Improving a predicted antibody interface with a WG repeat-containing protein

The target is a WG repeat-containing protein from the Terrabacteria group; the sequence shown may be only one of its domains.

Target sequence: MVTMLFTFNEKGLIDTVYTDSRGRIVDDKIVPTPWQGRFWNYAEHSGMLVPLDGEVAWLLPDSIKPYWRGHITKIDYEFAQ

Starting antibody, heavy and light variable domains, each numbered sequentially: VH: QVQLVQSGAEVKKPGSSVKVSCKASGGSVRYIIISWVRQAPGQGLEWMGWIMAFARLTNYAQKFQGRVIITADESSNTAYMELNSLKSEDTAVYYCAKIRLNYSSGSSYFQSINFNIWGQGTMVTVSS VL: DIVLTQTPLSLPVSLGDQASISCRSSQSLLDSNGNSYLHWYLQKPGQSPKLLIYKASNRASGVPDRFSGSGSGTDFTLKISRVEAEDLGVYFCSQNGLFPPGTFGAGTKLELK

Here is the predicted structure of the unmutated complex.
Amino acid sequence: MVTMLFTFNEKGLIDTVYTDSRGRIVDDKIVPTPWQGRFWNYAEHSGMLVPLDGEVAWLLPDSIKPYWRGHITKIDYEFAQ
Amino acid sequence: QVQLVQSGAEVKKPGSSVKVSCKASGGSVRYIIISWVRQAPGQGLEWMGWIMAFARLTNYAQKFQGRVIITADESSNTAYMELNSLKSEDTAVYYCAKIRLNYSSGSSYFQSINFNIWGQGTMVTVSS
Amino acid sequence: DIVLTQTPLSLPVSLGDQASISCRSSQSLLDSNGNSYLHWYLQKPGQSPKLLIYKASNRASGVPDRFSGSGSGTDFTLKISRVEAEDLGVYFCSQNGLFPPGTFGAGTKLELK
């Protein structure tokens, strides 16, 4: 069982995500590890609100270790025909 | 190595509030989990709450829910604990402490913790 | 709530004695992998608590090997093979989680006779 916790900003958009168990690859093994993400800077694009900024991290025993932070500068959509 | 240094002693009147600071060095408050624990004179330890600043997530002991506010300021690398509506029984030494997770793979969905680094403590006296 | 009961509450010793402190939990602290999530702290006079033993038997960094922890499930023991002056103070057992809140034992004061 995996527990997920979400928080929402004042506009009701996802602010943060925490899970107590996410697969992390360590020496070719999957090790369940606590994980968290943070998303901000929402912008409207083609009728959808998307977060342009995000950061994700592992919760290691002694510290939170970010492994990705990004900023989206371009969004393209493909529509099914 | 993370170190935690707390603000100085305070004397407060009943009904007032106190805000204790906990400045981190050797690590960022954004990337550690800080807990607050208090100890009344001659008594044991009582957990108050923690903050996970990266996730903007706090958890408070039921006893303090509604009276305690725990925050973190990344620019000053400092965590704060504010306790409102003070009573004489709130006279205690207040500690901040860094949480260490004690997980093992695949077994538990909520993690056991311990407090591996402690601040020096802040005496708060509530006199009536 | 989980209740941790420490005995004795006061333990008078002479330097060089062996000391033994008990902690009993009202509920099992054993997980499905065999780990017992009980921790020990030492608070020397005028100082903050410091982590001594984690997960029943693991010494924290810098803790001398004269300290040993044992036990599993509900019954736990901290032993000091030869008490030194720097070991005097109050010993607390604890069990804590991110969710829900944790508990501490009442403490055992290790003091000179």
């Amino acid at each position: 069982m995996v527990t997920m916790l979400f928080t929402f900003n004042e506009k009701g958009l996802i602010d943060t995500v925490y899970t107590d168990s996410r697969g992390r690859i360590v020496d070719d093994k999957i090790v369940p590890t606590p994980w968290q993400g943070r998303f901000w800077n929402y912008a409207e694009h083609s009728g959808m609100l998307v977060p342009l900024d995000g950061e994700v991290a592992w919760l290691l025993p002694d510290s939170i270790k970010p492994y990705w932070r990004g900023h989206i500068t371009k969004i393209d959509y493909e529509f099914a025909q | 190595q993370v170190q935690l240094v707390q603000s100085g002693a305070e004397v407060k009147k009943p009904g007032s509030s106190v805000k204790v600071s906990c400045k981190a060095s050797g690590g960022s408050v954004r990337y550690i989990i800080i807990s607050w624990v208090r100890q009344a004179p001659g008594q044991g330890l009582e957990w108050m709450g923690w903050i996970m600043a990266f996730a903007r997530l706090t958890n408070y002991a039921q006893k303090f829910q509604g009276r305690v506010i725990i925050t973190a300021d990344e620019s000053s690398n400092t965590a704060y604990m504010e306790l409102n509506s003070l009573k004489s029984e709130d006279t205690a030494v207040y500690y901040c402490a860094k949480i260490r997770l004690n997980y093992s793979s695949g077994s538990s969905y909520f993690q056991s913790i311990n407090f591996n680094i402690w601040g020096q403590g802040t005496m708060v006296t509530v006199s009536s | 709530d989980i209740v941790l009961t420490q005995t004795p509450l006061s333990l008078p010793v002479s330097l060089g004695d062996q000391a033994s402190i008990s902690c009993r939990s009202s509920q099992s602290l054993l997980d499905s992998n065999g780990n017992s999530y009980l921790h020990w702290y030492l608070q020397k006079p005028g100082q903050s608590p410091k982590l001594l033993i984690y997960k029943a038997s693991n010494r924290a960094s810098g803790v001398p090997d004269r300290f040993s922890g044992s036990g599993s499930g509900t019954d736990f023991t901290l032993k000091i093979s030869r008490v030194e002056a720097e070991d005097l103070g109050v010993y607390f057992c604890s069990q804590n989680g991110l969710f829900p809140p944790g508990t501490f034992g009442a403490g055992t004061k290790l003091e000179l006779k």

All structures here are modelled, and every effect on binding is a computed prediction from scoring those modelled interfaces, not a laboratory measurement.

1. Trial 1 takes the starting design as the reference and makes one replacement, heavy F110→W. F110 lies in CDR-H3, the longest loop of the heavy chain, and makes only slight contact with the target's D20. Effect on affinity, F110→W: none expected, since the variant is predicted to bind about as well as the reference, which stays unchanged. W110 now packs against the target's Y18 and P34. The larger aromatic ring finds more surface, but the contacts do not show why this brings no predicted gain.

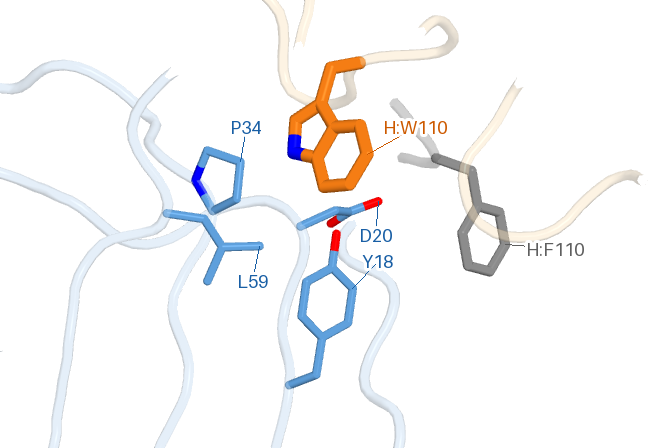
Heavy F110→W, with the old binder laid onto the new pose: old side chain gray, new one orange, and target residues Y18, D20, P34 and L59 blue. Each close-up shows one of several predicted models, with close polar atoms joined by dashes; the description keeps to bonds found in a majority of the models.

2. Trial 2 combines heavy R30→K, M52→V, R56→S and N116→T. In the reference, R30 (CDR-H1) forms a salt bridge with the target's E55 while sitting near two like charges, R38 and R69. In CDR-H2, M52 packs on L59, and R56 pairs with D15 and lies against R38. N116, in CDR-H3, hydrogen-bonds to D62. Provided these four replacements are present, the binder's hold on the target is predicted to loosen, and the reference stays. The variant's modelled placement is too uncertain for its new contacts to be read. One likely contributor is S56, which has no charge to offer D15, but the four effects cannot be separated.

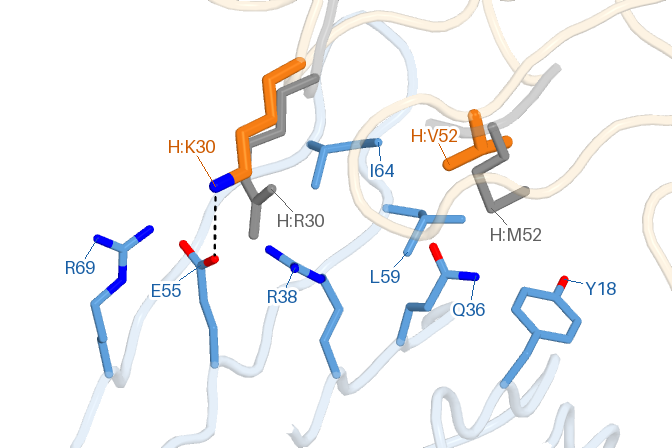
Heavy R30→K and M52→V, shown with target residues Y18, Q36, R38, E55, L59, I64 and R69.

3. Trial 3 makes two replacements in CDR-H3, heavy R100→P and S105→Y. R100 packs on the target's P61 and D62 and forms a salt bridge with D62; S105 has only a slight contact with V31. Bottom line on the pair: much poorer binding is predicted, and the reference is kept. No reliable pose emerges, so the new contacts stay unknown. Proline carries no charge and cannot replace the salt bridge to D62, which probably hurts, though the share due to Y105 is not isolated.

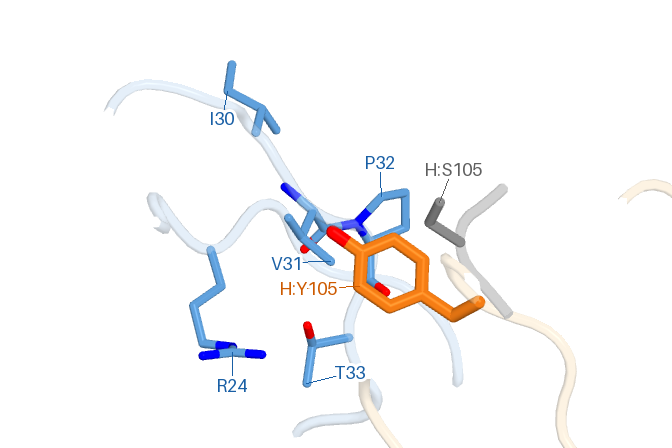
Heavy S105→Y, with the variant laid onto the earlier design's pose, near target residues R24, I30, V31, P32 and T33.

4. Trial 4 brings together heavy R30→H, Y31→W, L101→I and Y109→L. R30 holds its salt bridge with the target's E55. Y31 packs on I64 and P66, hydrogen-bonds to R69, and shares a backbone-to-backbone hydrogen bond with I64. L101 packs on L59 and makes a similar backbone pairing with P61, while Y109 packs on T3. This variant, scored against the target, shows a large predicted loss in affinity, so the reference stands. Its pose cannot be trusted in detail. Histidine is mostly uncharged at neutral pH, so a weaker partnership with E55 is a plausible part of the loss.

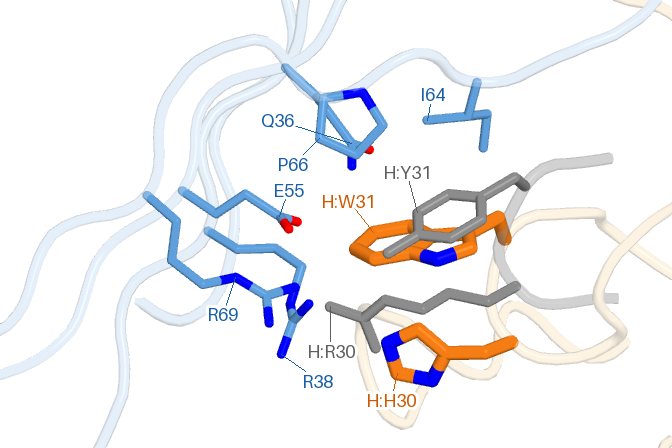
Heavy Y31→W and R30→H, with target residues Q36, R38, E55, I64, P66 and R69.

5. Trial 5 tests heavy I99→V alone. I99 is in CDR-H3 and only grazes the target's P61. Effect on affinity, I99→V: no real change is predicted, and the reference is retained. V99 grazes P61 just as before. Valine is only slightly smaller than isoleucine and equally greasy, which probably explains the similar result.

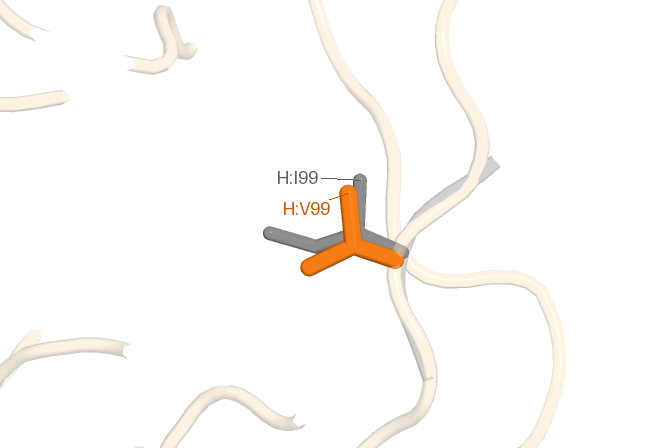
Heavy I99→V; no target residue is close enough to be drawn.

6. Trial 6 tests heavy L57→A. L57, in CDR-H2, has a marginal contact with the target's T7. Provided A57 is present, the binder's hold on the target is predicted to stay about the same, and the reference does not change. A57 has no lasting contact with the target. Elsewhere, heavy S108 begins to pack on D20, while light F99 stops packing on L5. Trimming the side chain probably costs little because so little contact depended on it.

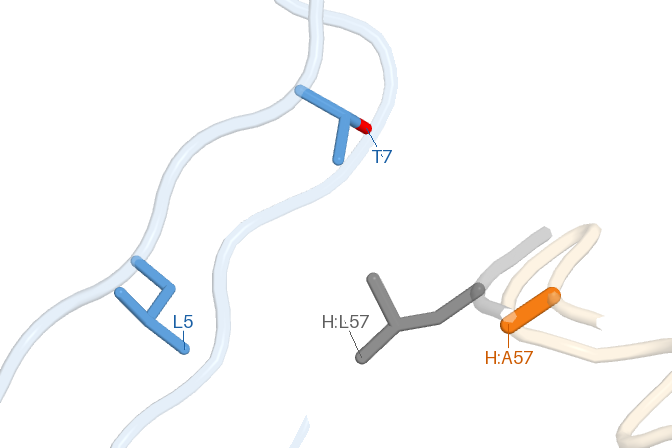
Heavy L57→A, with target residues L5 and T7.

7. Trial 7 tests heavy Q111→Y, again in CDR-H3, where Q111 packs on the target's P34. Bottom line on Q111→Y: binding is predicted to be essentially unaffected, and the reference remains. Y111 gives up the packing on P34 and makes only a light contact with D20. An aromatic ring evidently does not guarantee better packing here, and the contacts alone do not explain why the lost packing carries no predicted cost.

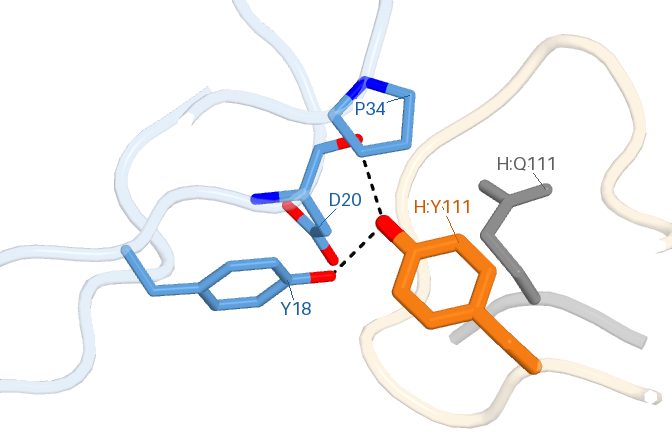
Heavy Q111→Y, with target residues Y18, D20 and P34.

8. Trial 8 combines heavy R30→Y, A55→K, S105→D and Q111→F. R30 again supplies the salt bridge to the target's E55. A55, in CDR-H2, packs on Q36; S105 lightly meets V31; and Q111 packs on P34. The four-part variant, scored against the target, is predicted to lose a great deal of affinity, and the reference is kept. The modelled pose is too unsure to give new contacts. Tyrosine has no positive charge with which to keep the bridge to E55, a likely but unisolated contributor.

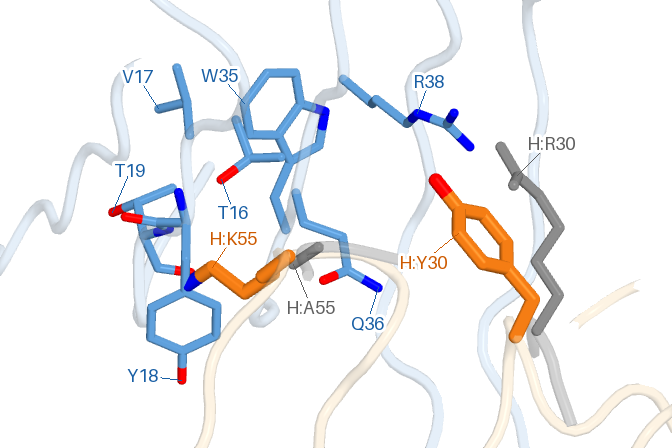
Heavy R30→Y and A55→K, with the variant laid onto the earlier design's pose, near target residues T16, V17, Y18, T19, W35, Q36 and R38.

9. Trial 9 moves to the light chain with a single replacement, light G97→R, in CDR-L3. G97 has no steady contact with the target. Effect on affinity, G97→R: beneficial, according to the prediction, so R97 is carried forward in a new reference. R97 does not settle against the target either. The changes appear on the heavy chain, where L101 now packs on P34 and the backbone of F110 hydrogen-bonds to D20. How a light-chain arginine leads to these shifts is not clear from the contacts.

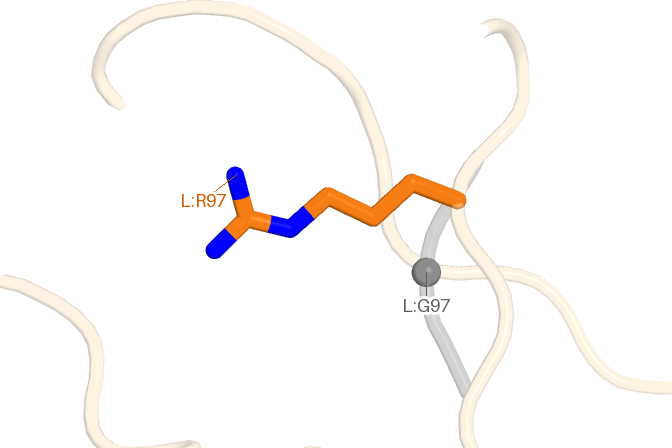
Light G97→R; no target residue is close enough to be drawn.

10. Trial 10 adds heavy I32→M to that reference. I32, in CDR-H1, lightly touches the target's D62 and I64. Provided M32 is present, the binder's hold is predicted to loosen, so the reference keeps I32. M32 touches only I64, and lightly. Around it, heavy Y31 gains a hydrogen bond to E55, F54 packs on R38 and Y109 packs on D20. In exchange, K98 loses its salt bridge with D62, L101 its packing on P34, and F110 its backbone hydrogen bond to D20. With gains and losses together, the contacts do not settle the cause.

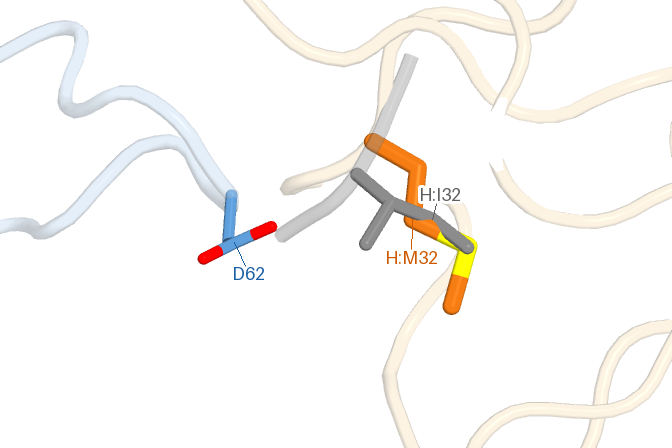
Heavy I32→M, with target residue D62.

11. Trial 11 pairs heavy Y31→R with heavy A55→S. In the reference, Y31 packs on the target's I64 and P66 and shares a backbone-to-backbone hydrogen bond with I64; A55 packs on Q36. Bottom line on the pair: improved binding is predicted, and both replacements join the reference. R31 keeps the backbone pairing but not the tyrosine's packing. S55 hydrogen-bonds to Q36 and packs on Q36 and R38, and heavy I33 now packs on I64. Some contacts of M52, R56 and F110 disappear. Serine's polar side chain suits the polar Q36, a probable part of the benefit, but neither replacement is tested alone.

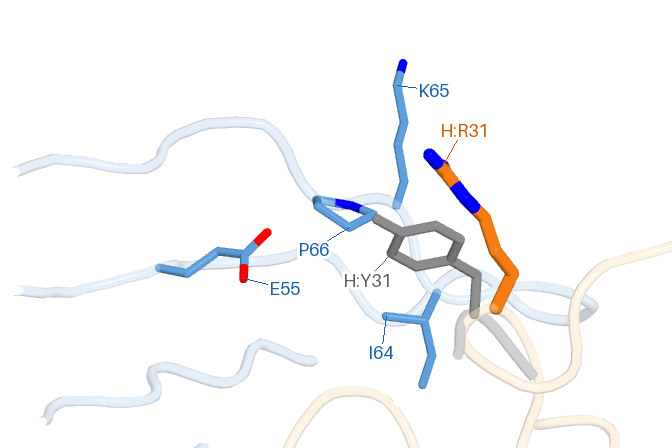
Heavy Y31→R, with target residues E55, I64, K65 and P66.

12. Trial 12 changes the new serine, heavy S55→W. S55 hydrogen-bonds to the target's Q36 and packs on Q36 and R38. Variant S55→W, scored against the target, shows a predicted loss in affinity, and S55 stays in the reference. W55 keeps the hydrogen bond and spreads over Q36, G37, R38, E55, V56 and A57. However, R30 loses its salt bridge with E55, M52 its packing on L59, and F54 its packing on Q36. The bulk of tryptophan probably disturbs its neighbors more than its own contacts repay.

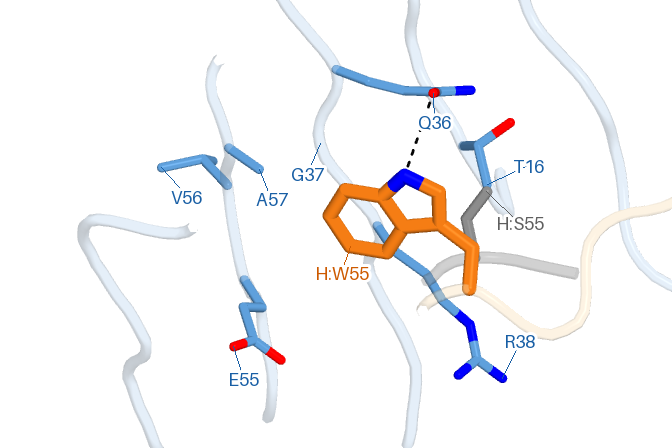
Heavy S55→W, with target residues T16, Q36, G37, R38, E55, V56 and A57.

13. Trial 13 combines heavy I32→M, Y109→G and Q111→I with light F99→W. I32 slightly touches the target's D62 and I64, Y109 packs on T3, and Q111 has light contacts with Y18, D20 and P34. Light F99, in CDR-L3, packs on L5 and Y18. Effect on affinity, all four together: beneficial by prediction, and all four enter the reference. I111 now packs on D20 and P34, W99 still packs on L5 and Y18, M32 only brushes I64, and G109 touches nothing steadily. K98 loses its packing and salt bridge with D62. Greasy I111 probably suits P34 better than glutamine does, but the gain belongs to the set.

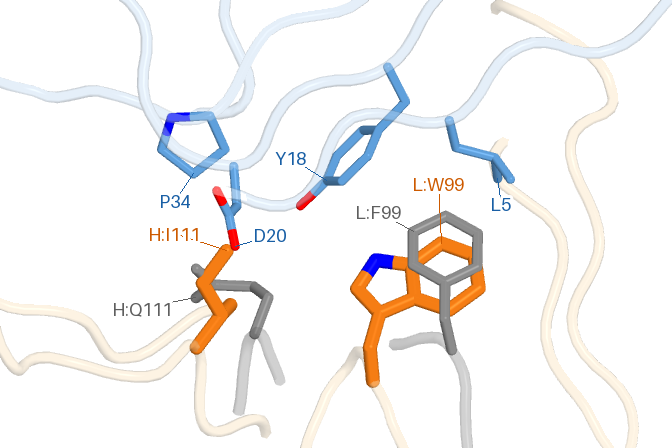
Heavy Q111→I and light F99→W, with target residues L5, Y18, D20 and P34.

14. Trial 14 pairs heavy I113→Y with light N96→Q. Neither I113, in CDR-H3, nor N96, in CDR-L3, has a steady contact with the target. Provided both replacements are present, the binder's hold is predicted to remain about the same, and the reference is unchanged. Y113 and Q96 also stay clear of the target, though light L98 stops packing on Y18. The small effect fits positions that make no direct contact.

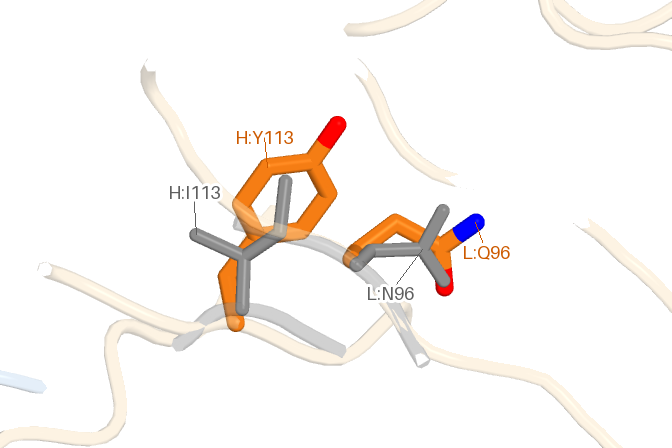
Heavy I113→Y and light N96→Q; no target residue is close enough to be drawn.

15. Trial 15 makes four heavy-chain replacements: R31→E, R100→K, L101→M and Y103→W. R31 pairs backbone to backbone with the target's I64. R100 packs on D62 and forms a salt bridge with it. L101 packs on L59 and P61 and pairs with P61 through the backbone, while Y103 packs on P34 and P61 and hydrogen-bonds to the backbone of L59. Bottom line on the set: much poorer binding is predicted, and none is carried forward. Most contacts survive, including both backbone pairings and the salt bridge now made by K100. W103 packs on T33, P34 and P61 but loses the hydrogen bond to L59, a possible cost that hardly explains so large a drop.

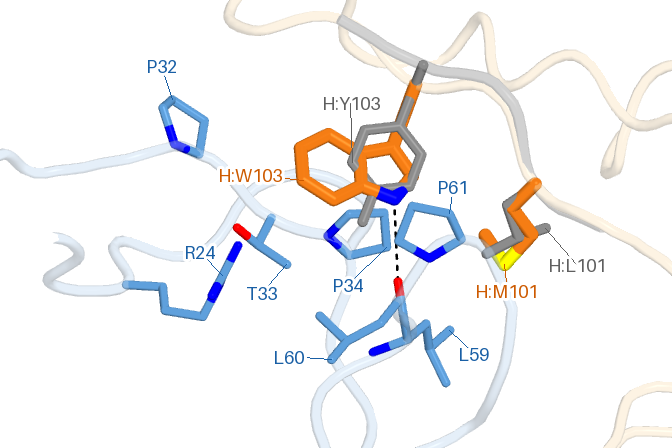
Heavy Y103→W and L101→M, with target residues R24, P32, T33, P34, L59, L60 and P61.

16. Trial 16 combines heavy F54→L, I99→F and Y103→Q with light W99→I. F54, in CDR-H2, packs on the target's Q36, R38, E55, V56, A57, I64 and P66, and its backbone hydrogen-bonds to R38. I99 barely meets P61, Y103 packs on P34 and P61 while bonding to the backbone of L59, and light W99 packs on L5 and Y18. This variant, scored against the target, shows a large predicted loss in affinity, so the reference stands. Its pose is not dependable enough to describe new contacts. Three aromatic side chains at contact positions are lost together, which probably removes useful packing surface.

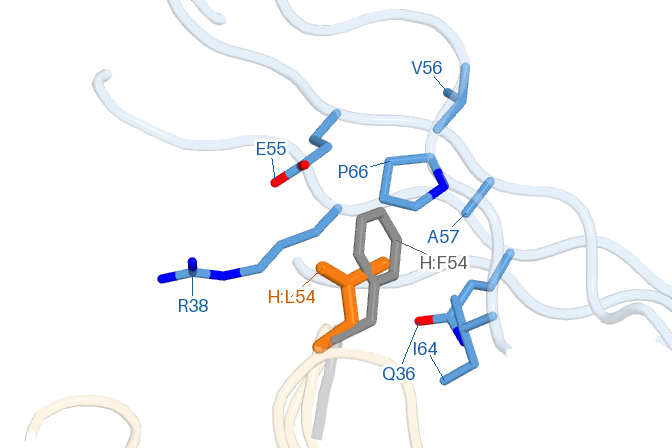
Heavy F54→L, with target residues Q36, R38, E55, V56, A57, I64 and P66.

17. Trial 17 pairs heavy R30→K with heavy I111→Q. R30 bridges to the target's E55 near R38 and R69, and I111 packs on D20 and P34. Effect on affinity, both together: detrimental by prediction, so R30 and I111 remain. K30 keeps the salt bridge and the nearby like charges. Q111 keeps its packing and adds a hydrogen bond to the backbone of D20, while K98 and N116 regain links to D62. The listed contacts therefore do not explain the loss.

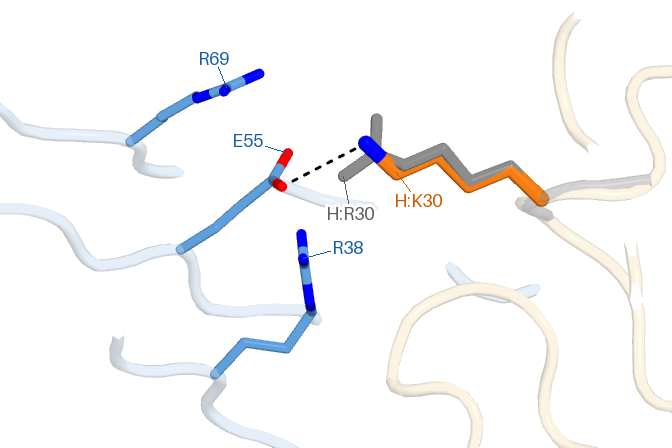
Heavy R30→K, with target residues R38, E55 and R69.

The best design overall is the reference set in Trial 13. It carries heavy Y31→R, I32→M, A55→S, Y109→G and Q111→I, with light G97→R and F99→W. It is predicted to bind far better than the starting design, though its modelled interface earns only moderate confidence.

Final antibody, heavy and light variable domains: VH: QVQLVQSGAEVKKPGSSVKVSCKASGGSVRRMIISWVRQAPGQGLEWMGWIMAFSRLTNYAQKFQGRVIITADESSNTAYMELNSLKSEDTAVYYCAKIRLNYSSGSSGFISINFNIWGQGTMVTVSS VL: DIVLTQTPLSLPVSLGDQASISCRSSQSLLDSNGNSYLHWYLQKPGQSPKLLIYKASNRASGVPDRFSGSGSGTDFTLKISRVEAEDLGVYFCSQNRLWPPGTFGAGTKLELK

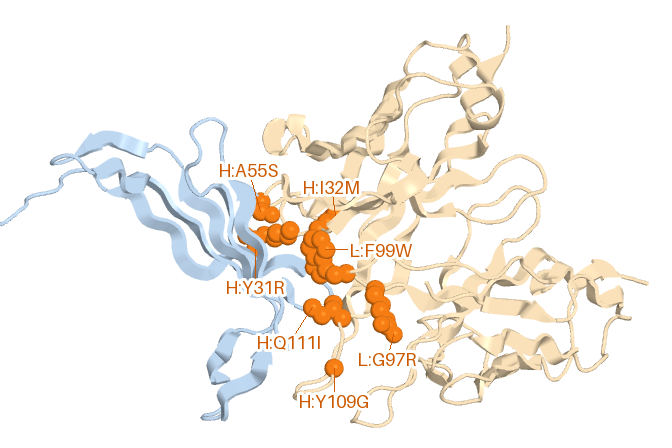
The whole final complex, target pale blue and binder pale orange, with the side chains that differ from the starting design as orange spheres.

What this target wants from a binder, as far as the predictions go, is a heavy chain that meets both charge and greasy surface. At heavy 30 they favor arginine facing E55: lysine, histidine and tyrosine all appear in losing sets, though never alone. At heavy 100, a positive charge facing D62 makes sense, yet lysine keeps that bridge in a set that fares much worse, so arginine is the safer choice. Heavy 54 favors a phenylalanine and heavy 103 a tyrosine, while L101 is best left alone; the evidence at all three comes from combined replacements.

Heavy 55 favors a small polar residue. Serine arrives in a winning pair, whereas tryptophan loses on its own. At heavy 31, arginine does well in that same pair, while tryptophan and glutamate occur only in losing sets. Heavy 111 appears to favor isoleucine against D20 and P34, and light 99 a broad aromatic against L5 and Y18, again without isolated proof. Light R97 is the one gain credited to a single replacement, although its contacts do not explain it.

The predictions advise against spending effort on heavy 57, 99 or 110, where the single replacements tried change little. They also warn against judging by contact count: W55 touches more of the target and still scores worse. Heavy M32 loses alone but sits within a winning set, so a replacement's value can depend on its company.